# Design review: a minibinder against an actinomycete DUF4332 domain-containing protein

Target, a DUF4332 domain-containing protein from Actinomycetes: MSNVDAAVSRSCEMAHVENDLARIKGIGPKHAEVLKSIGVDSVKELRHRNAEKLKEMIETRHGKVIGLSVAECEDWISQAKALDS

Starting binder, 70 residues: PYRIVRMLVSKVMRIIERRGGLSEMEIYYIVRREVRRELRRRGLGDDEELFYEVLDDVYLEILKILRARQ

The predicted pose of the binder on its target:
């Protein structure tokens, strides 16, 4: 296996819940990185957000992101609410 | 509601300017702390929906200010 996989594994051990956003269908690694950069690092944080403001925060921080829409953000937030117990 | 957002934006911007060198994650945690603190002072600390509404409004404005300064 690659040294990159080993480094990622150690980061997960130290962070513990690094892949929490991966529980959301449609959030790939790039989306997860973007969300974490604006303070959304978990399903619990995501479920509380407003889709329009979320999109605007992402675009303010990173500029236009191809394929990012309010509807996509709404879908992510809806999934987060369904997963949180 | 809007007056709280304006006040907190101003307060956090002063902290950012005085500290210098803060990462965006550090700024986010400062915003989160200050919103929570202010709502608790007003007896609104248990209103989770209001907390996130104010948090997003304040943080978005901070990001816009920082982006405009580049």
């Amino acid at each position: 296996m690659s040294n990159v996989d080993a480094a990622v594994s150690r980061s997960c051990e130290m962070a513990h819940v690094e892949n929490d956003l991966a529980r959301i269908k449609g959030i790939g690694p790039k989306h997860a990185e973007v969300l974490k950069s604006i303070g959304v690092d978990s399903v619990k944080e995501l479920r509380h957000r407003n889709a329009e403001k979320l999109k605007e925060m992402i675009e303010t921080r990173h500029g236009k992101v191809i394929g990012l829409s309010v509807a996509e953000c709404e879908d992510w937030i809806s999934q987060a609410k369904a997963l949180d117990s | 509601p809007y007056r709280i957002v304006r006040m907190l934006v101003s307060k956090v911007m002063r902290i950012i300017e005085r500290r210098g060198g803060l990462s965006e994650m550090e700024i986010y945690y400062i915003v989160r702390r200050e919103v929570r603190r202010e709502l608790r002072r007003r007896g609104l600390g248990d209103d989770e929906e209001l907390f996130y509404e104010v948090l997003d409004d304040v943080y978005l404005e901070i990001l816009k200010i920082l982006r405009a300064r580049q």

The site combined a nonpolar patch around target Ile38, Gly39 and Met57 with the charged target residues Glu45, Arg49, Lys53, Glu56 and Arg61. The binder met it with its second helix, including Glu24, Tyr28 and Arg32, and its third, from Tyr52 onward. All structures and outcomes here were computed, not measured. Each trial mutated the reference, meaning the best design up to that point, and was compared with it.

## 1. p.Leu60Thr/p.Leu63Met

Binder Leu60 rested on target Glu56 and Met57, and binder Leu63 on target Met57 and Thr60. If both mutations were made, binding would probably be severely compromised. The variant could not be placed reliably on the target. Threonine is shorter and more polar than leucine, and methionine more flexible, so the cover over target Met57 may have loosened. The starting design remained the reference.

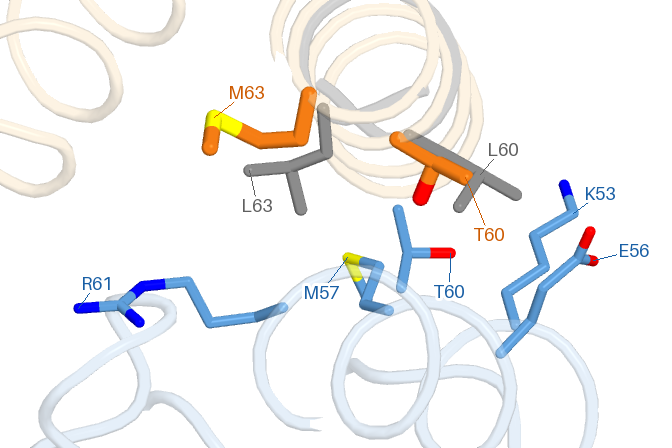
Binder p.Leu60Thr/p.Leu63Met laid onto the earlier pose near target Glu56, Met57 and Thr60, with old side chains gray, new ones orange and target residues blue. Only one of the repeated predictions is pictured each time, with dashes for its possible hydrogen bonds; only those that persist from model to model count as bonds in the text.

## 2. p.Glu24Asp/p.Lys64Asn

Binder Glu24 formed a salt bridge with target Arg61, and binder Lys64 with target Glu56. When this pair was modeled, the complex was destabilized, so it was dropped. Asp24 kept its bridge, whereas Asn64 hydrogen-bonded to target Thr60 instead. Binder Arg67 gained hydrogen bonds to the target backbone, and binder Tyr52 came off target Arg49. Losing the charge pair at target Glu56 was a plausible cost, though this trial could not separate the mutations.

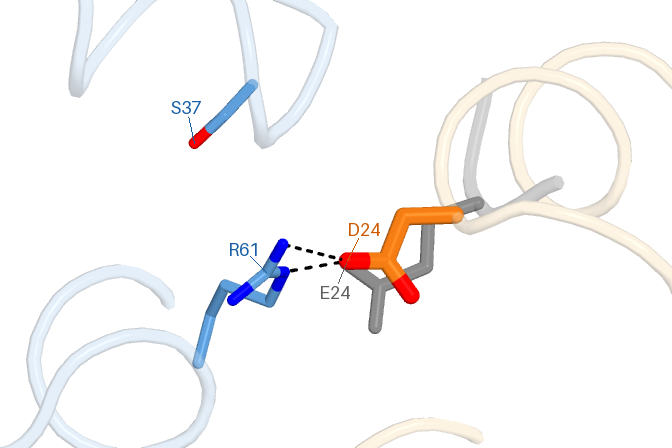
Binder p.Glu24Asp beside target Ser37 and Arg61.

## 3. p.Tyr28Asn

Binder Tyr28 lay against target Gly39 and hydrogen-bonded to target Arg49. Predicted affinity after p.Tyr28Asn improved, and the variant became the reference. Asn28 only grazed target Ile38 and Gly39, while binder Arg67 gained a hydrogen bond to the backbone of target Thr60. The local contacts did not explain the gain; removing a bulky ring may have let the helices settle more comfortably.

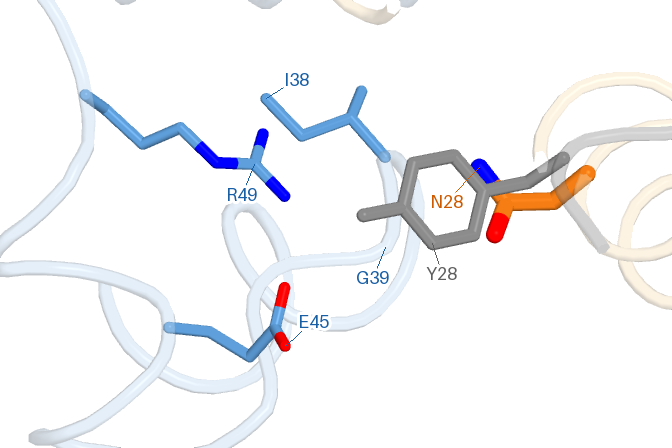
Binder p.Tyr28Asn with target Ile38, Gly39, Glu45 and Arg49.

## 4. p.Leu60Ile/p.Lys64Phe

Binder Leu60 covered target Glu56 and Met57, and binder Lys64 paired with target Glu56. Set against the reference, the variant was predicted to bind less well and was not kept. Ile60 retained leucine's partners and added target Lys53, but Phe64 merely brushed target Thr60. As in trial 2, the bridge to target Glu56 was gone, which suggested that the lysine mattered, although isoleucine's different branching could also have contributed.

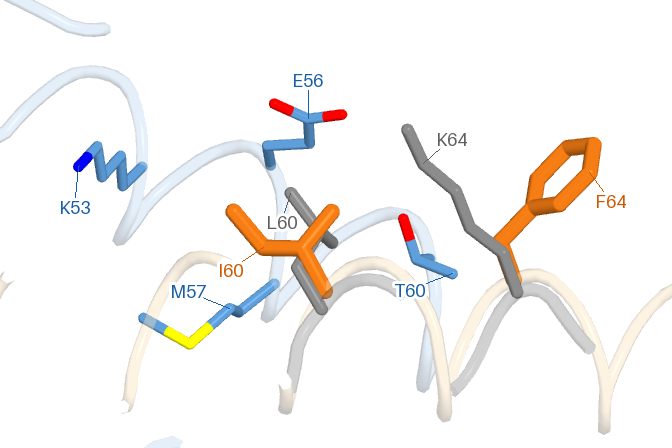
Binder p.Leu60Ile/p.Lys64Phe facing target Lys53, Glu56, Met57 and Thr60.

## 5. p.Leu60Tyr/p.Arg67Gln

Binder Leu60 sat on target Glu56 and Met57, while binder Arg67 leaned on target Thr60 and hydrogen-bonded to its backbone. With these mutations, binding would probably be badly compromised, and neither was retained. No dependable pose emerged. A tyrosine ring may have been too large for the leucine's space, and glutamine lacked arginine's reach and charge.

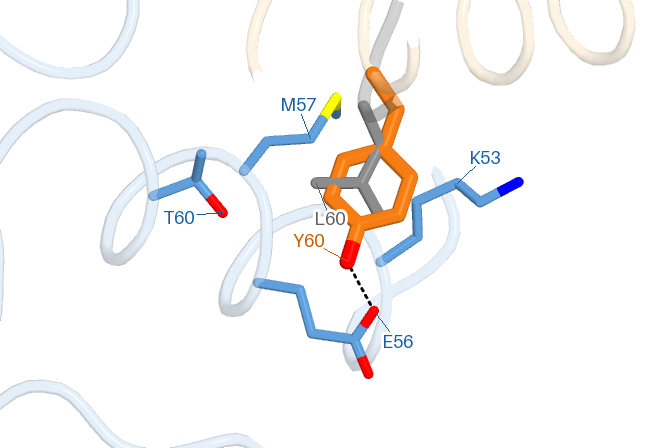
Binder p.Leu60Tyr near target Lys53, Glu56, Met57 and Thr60.

## 6. p.Asp57Lys

Binder Asp57 made a salt bridge with target Lys53. When p.Asp57Lys was modeled, the complex was strongly destabilized, and the aspartate stayed. Lys57 hardly reached target Lys53, and new packing of binder Tyr59 on target Met57 did not compensate. This single mutation replaced an attractive pair with like charges, the likely reason for the loss.

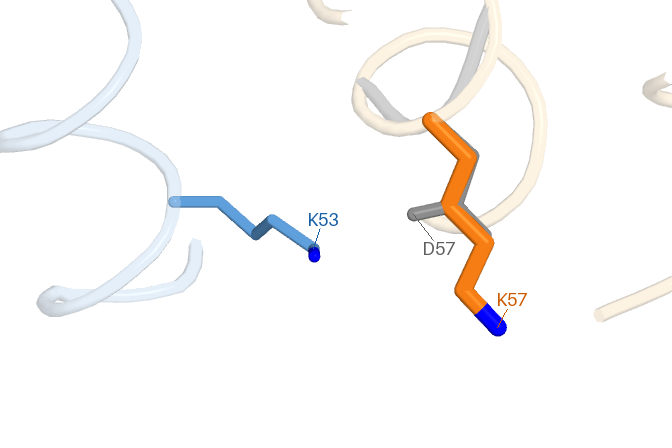
Binder p.Asp57Lys beside target Lys53, with the old binder laid onto the new pose.

## 7. p.Leu55Phe/p.Leu63Asn

Binder Leu55 lightly touched target Arg49, and binder Leu63 packed against target Thr60. Expected affinity after the double mutation was sharply reduced, and the reference stood. The binding geometry was too uncertain to read contacts from. Asparagine may have removed useful nonpolar surface at position 63, but the added bulk at 55 could not be excluded as a cause.

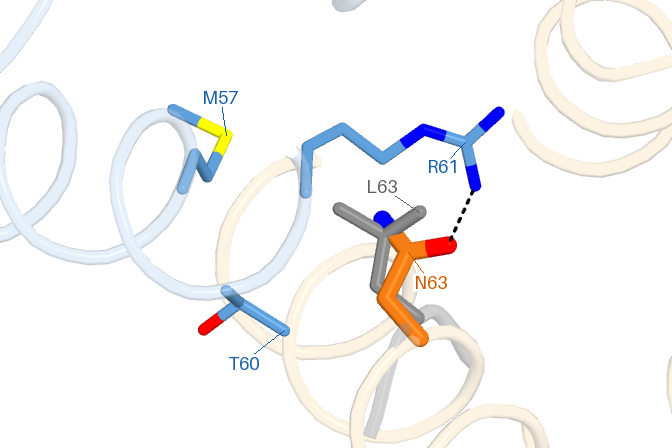
Binder p.Leu63Asn near target Met57, Thr60 and Arg61.

## 8. p.Leu60Pro

Binder Leu60, in the third helix, contacted target Glu56 and Met57. Compared with the reference, the p.Leu60Pro variant had far inferior predicted binding and was discarded. Pro60 touched only target Met57, and binder Asp56 shifted from that methionine toward target Asn50 and Lys53. Proline lacks the backbone NH that a helix needs, so it probably distorted the helix as well as shrinking the contact.

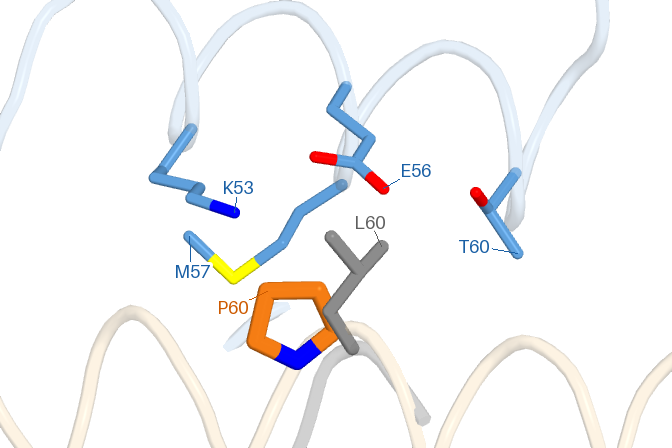
Binder p.Leu60Pro opposite target Lys53, Glu56, Met57 and Thr60.

## 9. p.Arg32Glu/p.Tyr59Trp

Binder Arg32 bridged to target Glu45 and hydrogen-bonded to the backbone of target Gly39, despite lying near positive target Arg49. Binder Tyr59 rested on target Ile38. If both were replaced in this way, binding would probably suffer greatly, so the pair was set aside. Glu32 made no lasting contact, Trp59 lay on target Met57 instead, and binder Tyr52 lost its hydrogen bond to target Glu45. Repulsion from that glutamate and crowding by tryptophan were both plausible causes.

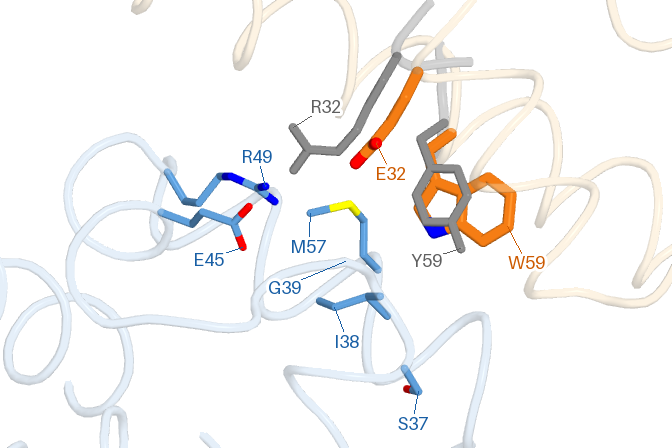
Binder p.Arg32Glu/p.Tyr59Trp with target Ile38, Gly39, Glu45, Arg49 and Met57.

## 10. p.Arg32Ile/p.Glu53Arg

Binder Arg32 engaged target Glu45 and Gly39, and binder Glu53 just reached target Lys53. Modeling these mutations greatly destabilized the complex, and they were rejected. No convincing bound arrangement was found. Isoleucine could not replace the salt bridge, and the new arginine may have repelled target Lys53.

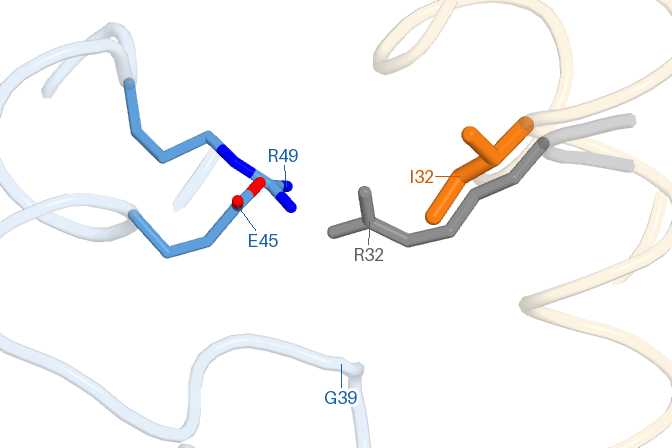
Binder p.Arg32Ile near target Gly39, Glu45 and Arg49.

## 11. p.Glu24Ala/p.Tyr59Asp

Binder Glu24 paired with target Arg61, and binder Tyr59 covered target Ile38. Predicted affinity after these mutations was much reduced, leaving the reference unchanged. Ala24 scarcely met target Arg61, and Asp59 only skimmed target Ile38, Arg49 and Met57. Binder Asn28 gained a hydrogen bond to the backbone of target Ser37. That was apparently outweighed by the missing salt bridge, the charge introduced beside nonpolar residues, or both.

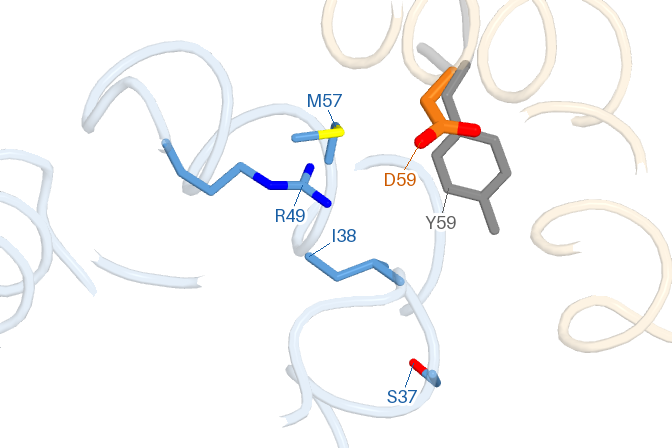
Binder p.Tyr59Asp among target Ser37, Ile38, Arg49 and Met57.

## 12. p.Leu55Phe/p.Arg67Lys

Binder Leu55 had marginal contact with target Arg49, and binder Arg67 both packed on target Thr60 and hydrogen-bonded to its backbone. Against the reference, the variant's computed binding was inferior, and it was not adopted. Phe55 gained no new partner, and Lys67 kept the packing without the hydrogen bond. Either mutation could have been responsible. Because Phe55 still allowed a pose here, the larger loss in trial 7 probably involved Asn63.

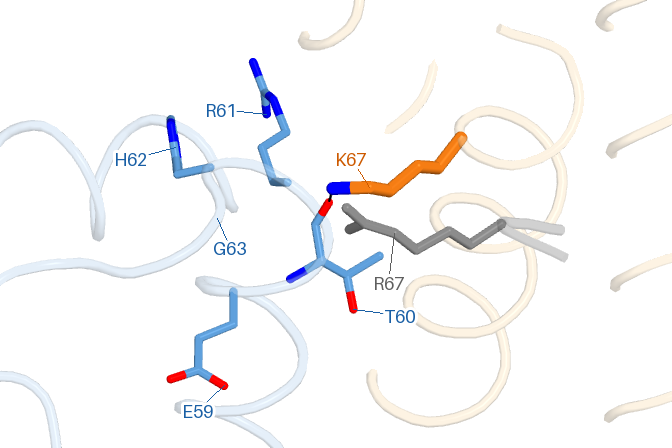
Binder p.Arg67Lys near target Glu59, Thr60 and Arg61.

## 13. p.Glu24Asp

Binder Glu24 lay against target Arg61 and formed a salt bridge with it. With p.Glu24Asp alone, binding would probably be greatly improved, and this variant became the reference. Asp24 kept the same interactions, while binder Arg67 lost its backbone hydrogen bond to target Thr60. The contacts did not account for the gain, though a shorter acid may have held the bridge with less flexibility. The result pointed to Asn64 as the liability in trial 2, with the caveat that binder position 28 had since changed.

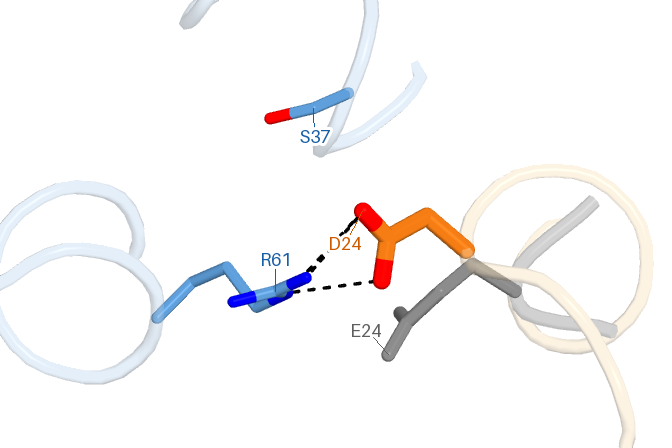
Binder p.Glu24Asp next to target Ser37 and Arg61.

## 14. p.Tyr29Arg

Binder Tyr29, in the second helix, had no persistent contact with the target. When p.Tyr29Arg was modeled, the complex was essentially unaffected, and tyrosine was retained. Arg29 found no partner either, so its charge was probably too remote to matter.

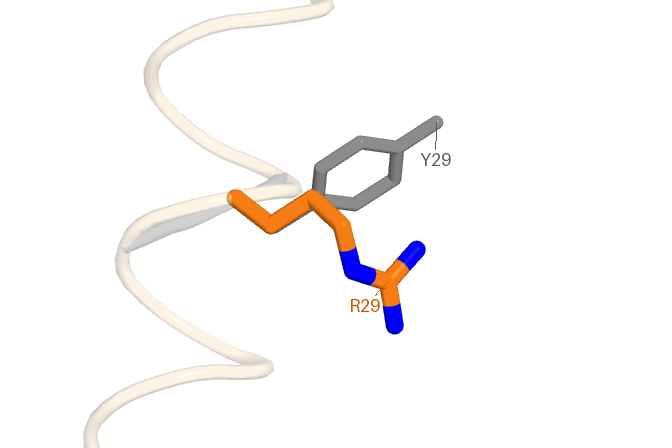
Binder p.Tyr29Arg, with no target residue close enough to draw.

## 15. p.Ile27Val

Binder Ile27, in the same helix, made no steady target contact. Expected affinity after p.Ile27Val was about unchanged, so the reference was kept. Val27 also stayed clear of the target, and the binder apparently tolerated the slightly smaller side chain.

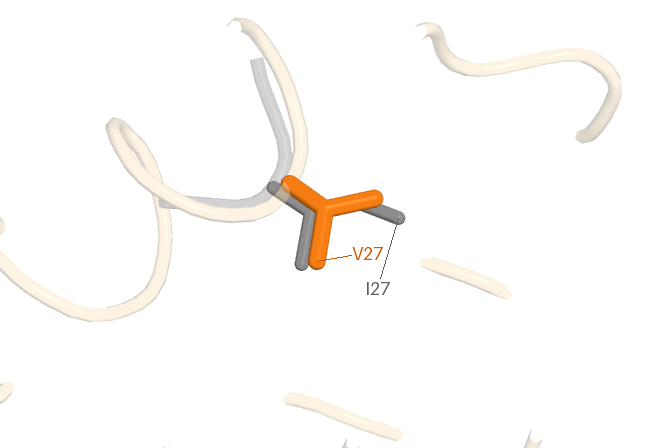
Binder p.Ile27Val, with no target residue within drawing range.

## 16. p.Pro1Ser/p.Tyr59Thr

Binder Pro1, at the chain's start, made no lasting target contact. Binder Tyr59 now lay on target Ile38 and Met57 and hydrogen-bonded to the backbone of target Ser37. Set against the reference, this variant had superior predicted binding, and both mutations were carried forward. Ser1 remained out of contact, and Thr59 packed on target Met57. Binder Asn28 packed on target Ile38 and exchanged its hydrogen bond to that residue's backbone for bonds to the backbones of target Lys36 and Ser37. Threonine, though never tested alone, may have made room for Asn28 without the charge that aspartate brought in trial 11.

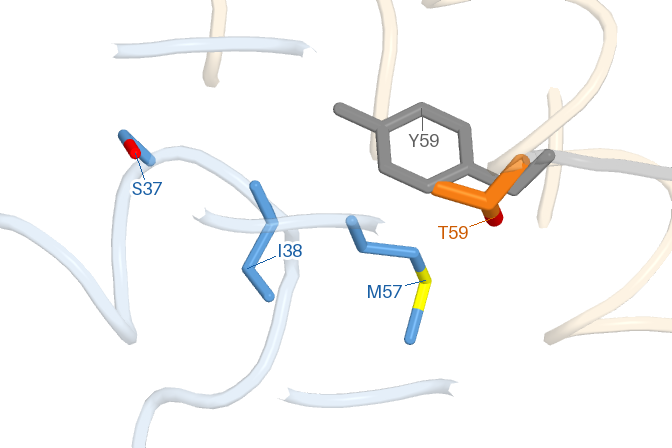
Binder p.Tyr59Thr near target Ser37, Ile38 and Met57.

## 17. p.Asp24Gln/p.Asp56Gln

Binder Asp24 touched target Ser37 and bridged to target Arg61. Binder Asp56 bridged to target Arg49 and packed on target Lys53 and Met57. If both became glutamine, binding would probably be heavily compromised, so the aspartates stayed. Gln24 still lay on target Arg61, and Gln56 hydrogen-bonded to the backbone of target Asn50, but neither could form a salt bridge. Neutral amides seemed poor substitutes for acids opposite these arginines.

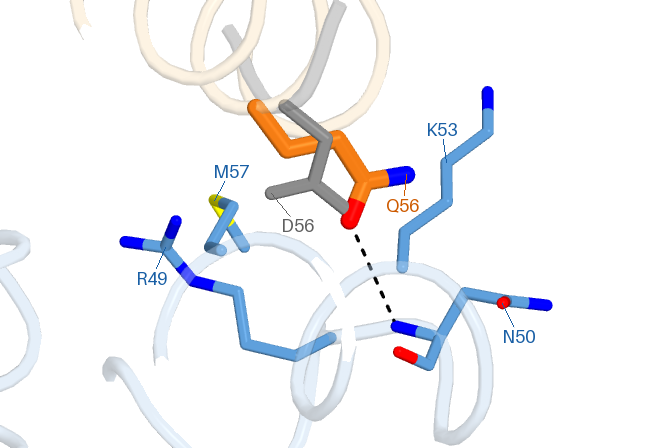
Binder p.Asp56Gln with target Arg49, Asn50, Lys53 and Met57.

## 18. p.Asn28Ser/p.Asp56Lys

Binder Asn28 hydrogen-bonded to the backbone at target Lys36 and Ser37 and lay on target Ile38 and Gly39. Binder Asp56 paired with target Arg49. In the model, these mutations severely destabilized the complex, and they went no further. No trustworthy pose resulted. Serine may have been too short to reach the backbone, and lysine would have put positive charge beside target Arg49 and Lys53.

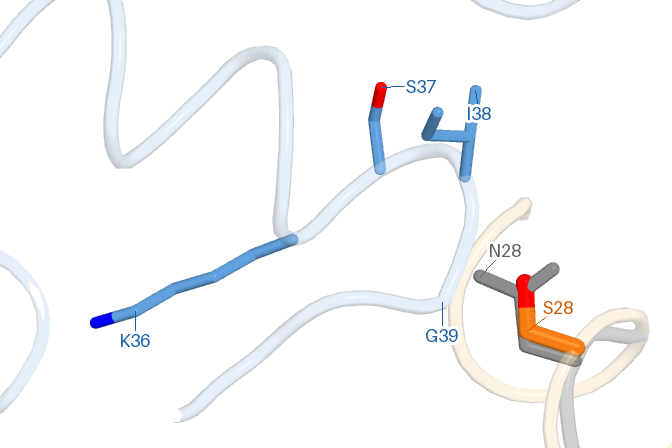
Binder p.Asn28Ser laid onto the earlier pose near target Lys36, Ser37, Ile38 and Gly39.

## 19. p.Glu53Val/p.Asp56Asn

Binder Glu53 no longer had a steady target contact, while binder Asp56 bridged to target Arg49. Predicted affinity after the double mutation was reduced, and the reference held. Val53 made no stable contact, Asn56 kept a hydrogen bond to target Arg49, and binder Tyr52 slipped off that arginine. New backbone hydrogen bonds from binder Arg67 did not compensate. A neutral hydrogen bond probably fell short of the charge pair, although valine's share was unknown.

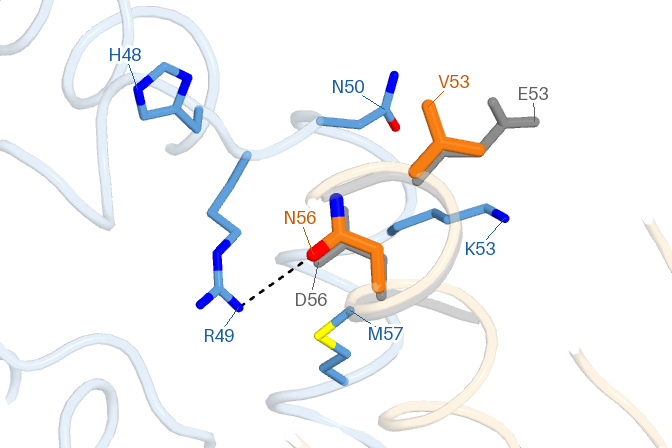
Binder p.Glu53Val/p.Asp56Asn near target Arg49, Asn50, Lys53 and Met57.

## The final design and what the target wants

The best design came from trial 16 and carried p.Pro1Ser/p.Glu24Asp/p.Tyr28Asn/p.Tyr59Thr. It was predicted to bind far better than the starting binder, with a confidently modeled interface.

Final binder: SYRIVRMLVSKVMRIIERRGGLSDMEINYIVRREVRRELRRRGLGDDEELFYEVLDDVTLEILKILRARQ

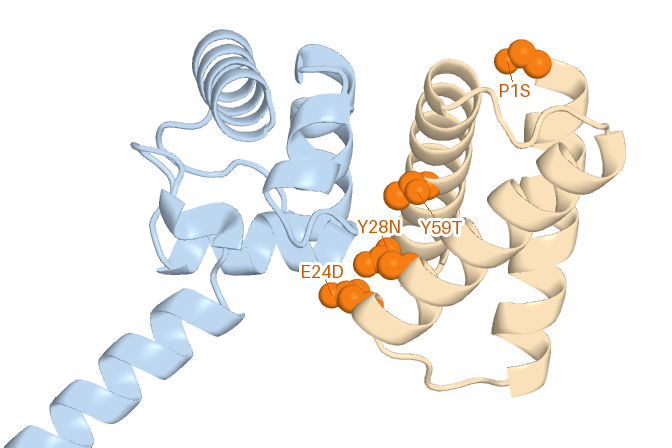
The whole final complex, with the target pale blue, the binder pale orange and side chains that differ from the start as orange spheres.

The predictions favored a nonpolar center surrounded by matched charges. Binder Leu60 and Leu63 covered target Met57, and every variant that replaced either fared worse. Around them, binder Asp24 paired with target Arg61, Asp56 with target Arg49, Asp57 with target Lys53, Arg32 with target Glu45, and Lys64 with target Glu56. Single mutations supported aspartate over glutamate at 24 and over lysine at 57; evidence for the other pairs came from double mutants. Binder Tyr52, never mutated, hydrogen-bonded to target Glu45 and packed on target His48 and Arg49.

Near target Lys36 to Gly39, the models preferred compact, uncharged side chains to tyrosine: asparagine at binder position 28 to meet the backbone, and probably threonine at 59. Binder positions 27 and 29 tolerated the changes tried. The predictions argued against neutralizing or reversing the paired charges, putting proline in the third helix, and replacing the central leucines with polar or bulky residues.